Reading nanobody replacements against an LpdD-like chaperone-like protein

The target is an LpdD-like chaperone-like domain-containing protein from Campylobacterota, and the sequence may be just one domain of it. The site in question spans two helices, a short strand and nearby loops.

Target sequence: MILISYGDNRCTVYLTYSYIGQDLLVIITGGDKHIGGISLTDTNGILSIKKEGHKEDIISKMVSPLIYEKTKKDTLVVCGIHLDNITKDEIDTIMENVKVCVNKFLKAIDE

Starting nanobody: QVQLQESGGGLVQAGGSLRLSCAASGNTFSKNHMGWYRQAPGKEREFVAAINTDGWAIYADSVKGRFTISRDNAKNTVYLQMNSLKPEDTAVYYCASGARRYWGQGTQVTVSS

In silico complex, binder last:
Amino acid sequence: MILISYGDNRCTVYLTYSYIGQDLLVIITGGDKHIGGISLTDTNGILSIKKEGHKEDIISKMVSPLIYEKTKKDTLVVCGIHLDNITKDEIDTIMENVKVCVNKFLKAIDE
Amino acid sequence: QVQLQESGGGLVQAGGSLRLSCAASGNTFSKNHMGWYRQAPGKEREFVAAINTDGWAIYADSVKGRFTISRDNAKNTVYLQMNSLKPEDTAVYYCASGARRYWGQGTQVTVSS
């Protein structure tokens, strides 16, 4: 299994993926891993679900449609990143690390 | 309802540049990711570039380094700056929103050698 990661210390972001038939499942985690946000992108648009009090749907909404557009594959993104007492600088770092992981992923599955 | 209107296409020599614009109507449209696609005769419509609401952009490998997608959320407009154009870039270019749920009518780009 290929695990993509980027970042340092507790701001490290992990990305794993699998195929569901021809569709993509992408899992993005960090810190205390969990399910915080979910976004599915297909020809009908984006469907998103978040847990109350969580902001991971921001990440899944950011990532899912771009993967979908680049790959032409229906794409489900699950995001769960939790750090106790997270700072604004750490939030910004995590967002950049997510972008790096997604770019590495897109390169790895290049068709 | 969302309407997309492309402009800026035309005939250009290889090595030249064009800037495409796509104006969107509707308030909810500015809150979605936007994309450019193209279709050459006899081929399927293919992805060119996409940009989300915070400005993160991704590109097809064939245009990376030559094309730049951008957006102006205040004007509900997305742009495609196309530099170093090649004959294989000849196509009808379409703007799309909402995971390709809404499309414009397209603008023709023709690159002559």

All structures and binding outcomes here are computational predictions, not measured values. Numbering runs sequentially along each chain, with no antibody scheme applied. Each mutant is compared with the parent sequence, meaning the best design so far.

D54Y replaces an aspartate in CDR2, whose contacts are unknown because the starting design has no reliable pose. Per the model, binding moves sharply upward. Y54 lies against target M62 and M95, and an aromatic ring probably suits these methionines much better than a carboxylate does. This becomes the parent sequence.

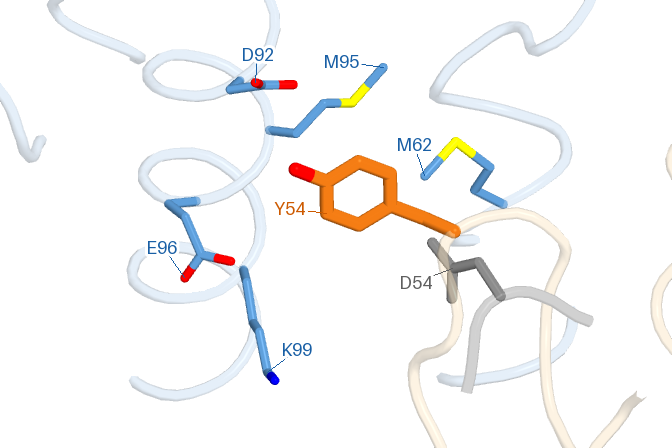
D54Y near target M62, D92 and M95, with the old side chain gray, the new one orange and target residues blue. These views use one predicted model apiece and draw its polar contacts as dashes; only those that persist from model to model count as bonds in the text.

Y54N exchanges that ring, resting on both methionines, for a small amide. For this variant, the predicted affinity declines. N54 reaches target M62 but not M95, and although binder W56 picks up M62, that apparently cannot make up for the ring. Y54 stays.

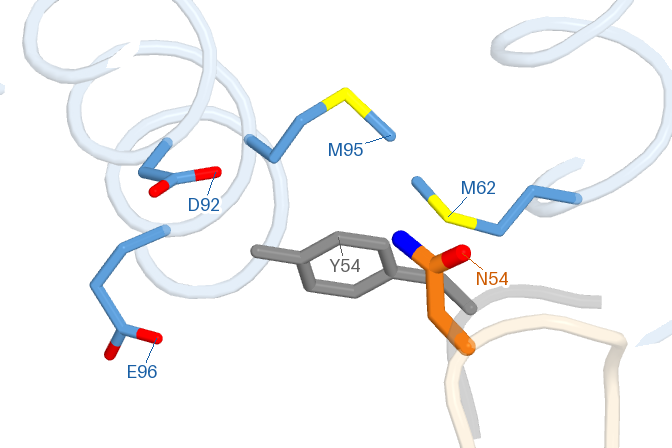
Y54N with target M62, D92, M95 and E96.

S30Y changes a CDR1 serine that has no consistent contact with the target. Its predicted status is affinity roughly retained. The tyrosine finds no lasting partner either, so the added bulk seems to go unused, and the parent sequence is kept.

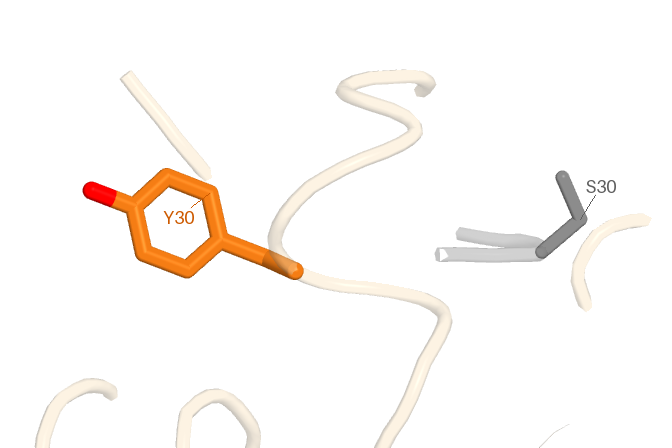
S30Y, with the old binder overlaid on the new pose and no target residue close enough to draw.

R100Q alters a CDR3 arginine that forms a salt bridge with target E69, leans on T43 and Y68, and sits near the positive K72. It yields a binder predicted to grip much less firmly. Q100 keeps only Y68, and the pose shifts. Binder H33, Y37 and F47 make new contacts around target E69 and K70, but Y54 leaves M95 and binder R101 loses its hydrogen bond to the target I46 backbone. The salt bridge likely helps hold the whole arrangement, outweighing any repulsion from K72. R100 stays.

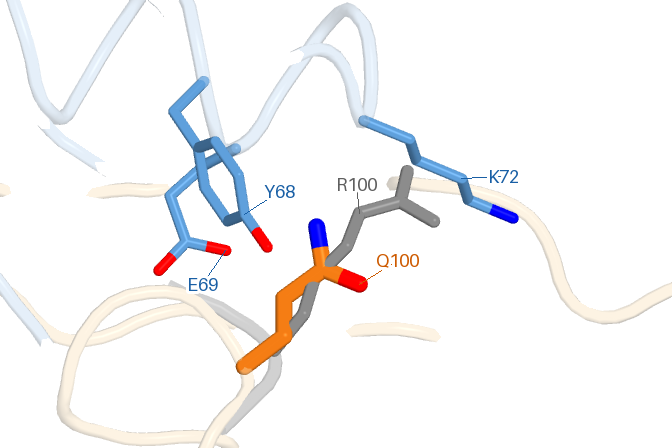
R100Q with target Y68, E69 and K72, the old binder overlaid on the new pose.

W56E+I58M changes two CDR2 residues. The tryptophan covers target V63, L66, V98 and K99, and the isoleucine touches L66 and K70. Modelled binding falls steeply, and no reliable pose remains. Putting a charge on that mostly hydrophobic patch is a plausible cause, but the two replacements cannot be separated. Neither is kept.

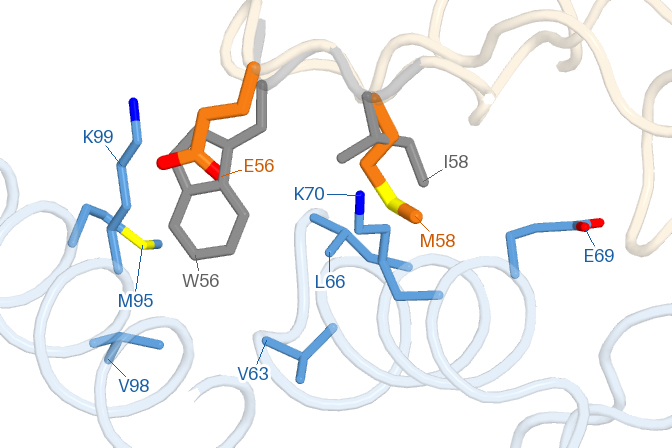
W56E+I58M overlaid on the earlier pose, with target V63, L66, K70, V98 and K99.

A99T enlarges a CDR3 alanine that sits against target G45 and I46. The predicted affinity declines. T99 touches I46 and P65, and binder W56 gains M62, but R100 loses target T43 and R101 loses its bond to the I46 backbone. The branched side chain may nudge CDR3 away from the strand. A99 stays.

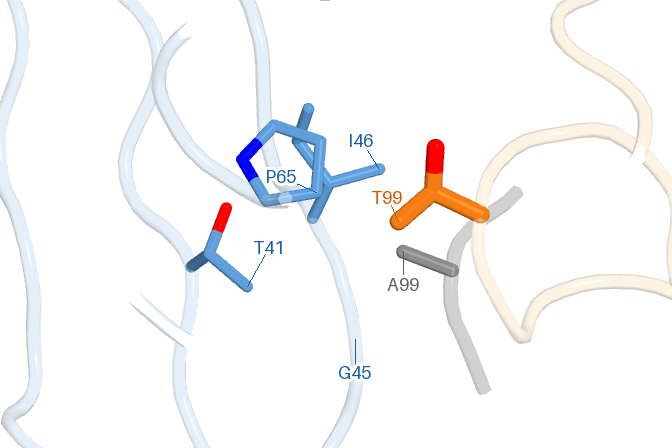
A99T with target G45, I46 and P65.

T53S+G98N pairs a CDR2 threonine that grazes target M62 with a CDR3 glycine that grazes G45 and I46. The predicted status is affinity improved over the parent sequence. Both new residues make the same slight contacts as before, so the contacts do not explain the gain, and neither replacement can claim it alone. Both are carried forward.

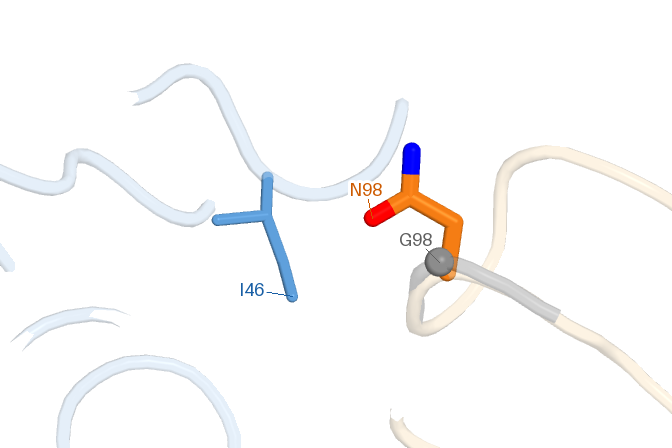
The G98N replacement beside target I46.

Y59N changes a CDR2 tyrosine whose backbone hydrogen-bonds to target K70. The resulting binder is expected to grip about as firmly. N59 makes the same bond, which needs no particular side chain. The parent sequence keeps Y59.

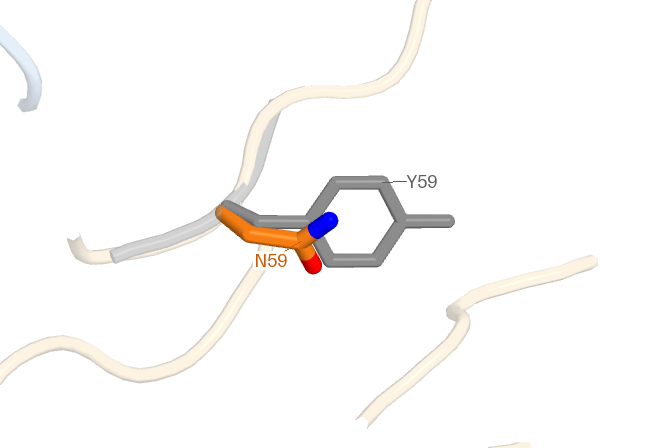
Y59N, with no target residue close enough to draw.

N52S shortens a CDR2 asparagine that touches target M62 and hydrogen-bonds to its backbone. Per the model, binding moves neither up nor down to any clear degree. S52 still touches M62, but the hydrogen bond goes, as does the contact between binder Y54 and M62. Neither seems essential here. N52 is retained.

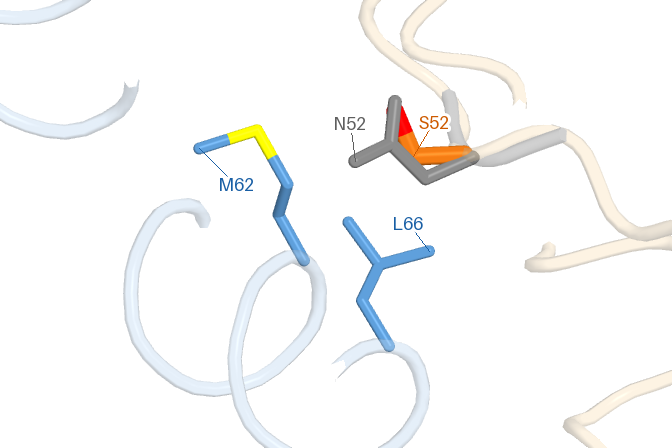
N52S with target M62 and L66.

Y54V+A99G trims both the tyrosine on target M62 and M95 and the alanine on G45 and I46. For this mutant, the computed affinity drops. V54 touches target I58 instead, and G99 only brushes its neighbors. Binder N52 and Y59 lose their hydrogen bonds, and R100 comes off target Y68. Reduced packing at either position could be responsible, and the pair is discarded.

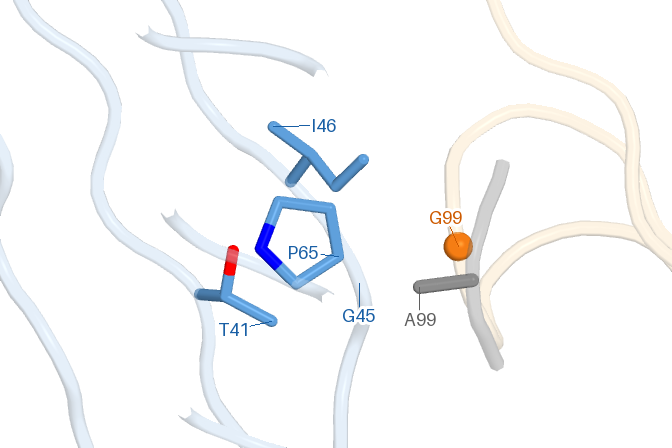
The A99G replacement with target G45, I46 and P65.

I58N puts a polar amide in place of the binder isoleucine that contacts target L66 and K70. The predicted status is improved affinity. N58 lies against M62 and L66, and its surroundings rearrange. Binder H33 gains M62, N52 moves its hydrogen bond to the backbone of the target's own I58, and binder K64 approaches the like-charged K70. Y54 gives up M62 and A99 gives up G45. The gain may come from this reseating of CDR2 more than from the amide itself. This is the new parent sequence.

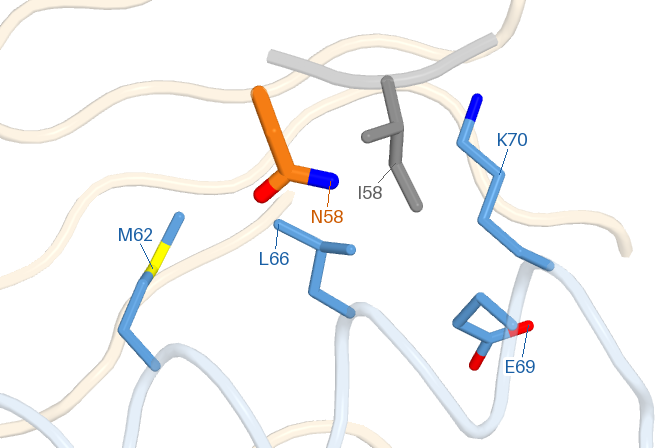
Binder I58N with target M62, L66, E69 and K70.

Y54R replaces a tyrosine that now hydrogen-bonds to target D92 while resting on M95. It yields a binder predicted to hold on far more weakly, with no dependable pose. Arginine could in principle pair with D92, but its flexible, charged chain is probably a poor substitute for a ring against methionine. Y54 stays.

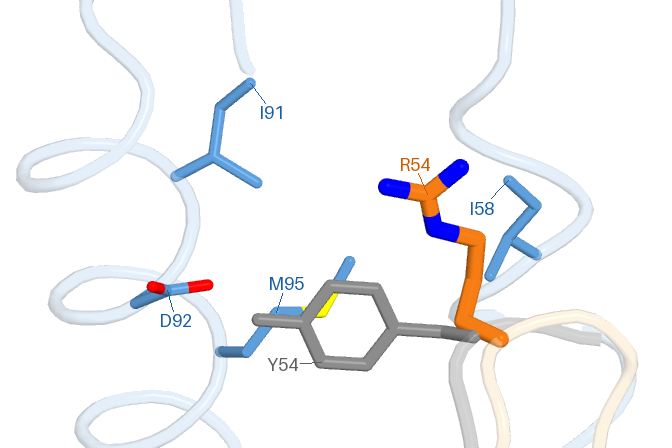
Y54R overlaid on the earlier pose, with target I58, I91, D92 and M95.

Y54W+A99S changes the same tyrosine, on target D92 and M95, along with the alanine on I46. Modelled binding moves far downward, and the model cannot place the binder with confidence. Tryptophan is bulkier and lacks the hydroxyl, while serine adds polarity beside an isoleucine, so either could be at fault. Neither is kept.

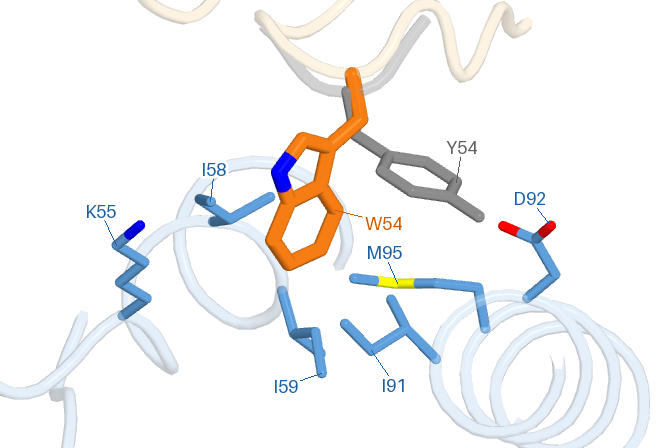
The Y54W replacement overlaid on the earlier pose, with target I58, I91, D92 and M95.

Y59W enlarges a tyrosine that at this point only grazes target K70. The predicted affinity declines. W59 regains the backbone hydrogen bond to K70 and binder K64 moves away from that lysine, yet N58 loses target M62. The larger ring may disturb the seating of its neighbor, though the contacts are mixed. Y59 stays.

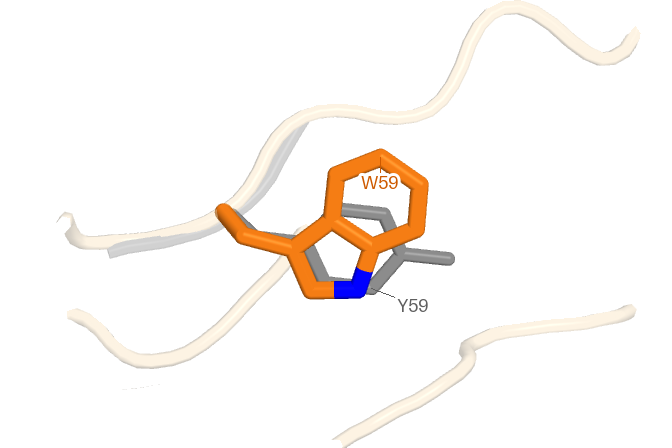
Y59W, with no target residue close enough to draw.

Y54F removes just the hydroxyl from the tyrosine that bonds to target D92 and lies on M95. The predicted status is affinity greatly diminished. F54 covers M62 and M95, and CDR3 regains target G45 and Y68. However, the D92 bond is gone, binder H33 and N58 lose M62, and N52 loses its backbone partner. In this parent sequence the hydroxyl appears to fix the position of CDR2, which the ring alone cannot do. Y54 is retained.

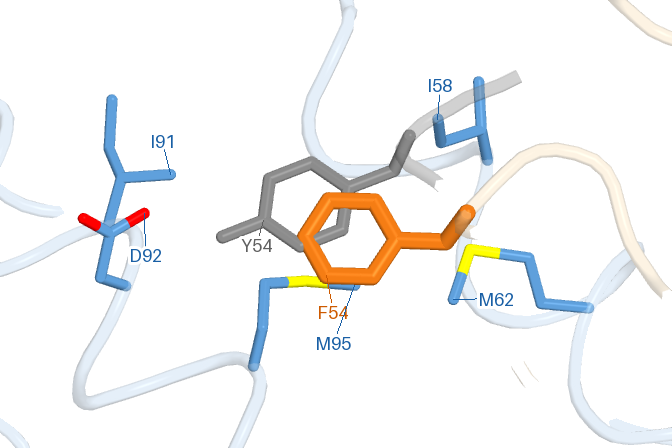
Y54F with target I58, M62, D92 and M95.

R101L replaces a CDR3 arginine that hydrogen-bonds to the backbone of target N44 and I46 and lies along N44, G45 and L47. The resulting binder is expected to grip far less firmly, and it has no reliable pose. A leucine side chain cannot donate hydrogen bonds, so this end of the interface probably loses its anchor. R101 stays.

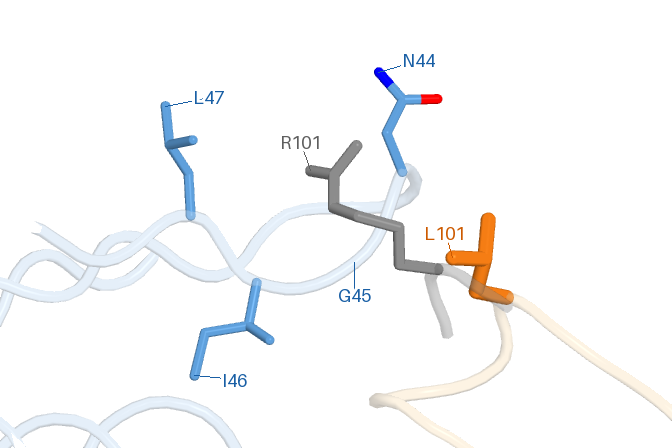
R101L with target N44, G45, I46 and L47.

The best design overall is T53S+D54Y+I58N+G98N, predicted to bind far better than the start and with a confidently modelled interface.

Final sequence: QVQLQESGGGLVQAGGSLRLSCAASGNTFSKNHMGWYRQAPGKEREFVAAINSYGWANYADSVKGRFTISRDNAKNTVYLQMNSLKPEDTAVYYCASNARRYWGQGTQVTVSS

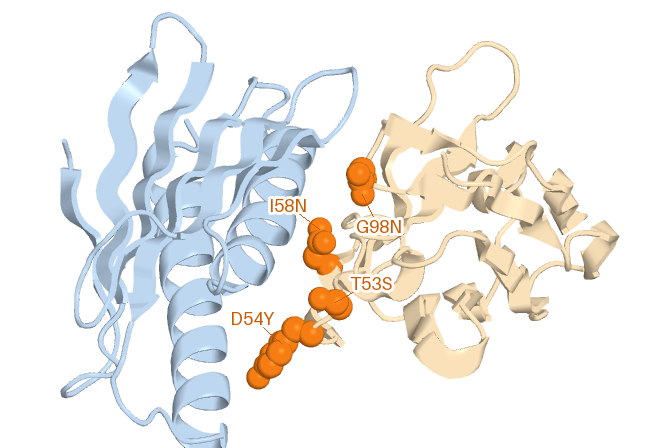
The final complex, with the target pale blue, the binder pale orange and the side chains that differ from the start as orange spheres.

On the helices, the predictions favor tyrosine at binder position 54, with its ring on target M95 and its hydroxyl bonded to D92. They also favor keeping W56 over target M62, V63, V98 and K99, although it is only tested in a pair. Asparagine beats isoleucine at binder position 58, beside target M62 and L66.

Along the strand and loop, the model prefers two arginines, R100 for the salt bridge to target E69 and R101 for the backbone of N44 and I46. Alanine fits between CDR3 and target I46 at position 99, and N98, which arrives together with S53, ends up in a backbone-to-backbone bond with I46. Framework residues add untested contacts, Y37 and F47 with target E69 and D61 with K70.

The computed results argue against losing the tyrosine at 54, neutralizing either arginine, or adding bulk at 59 or 99. They show little preference for tyrosine over serine at 30, or for N52 and Y59 over the smaller residues tried there.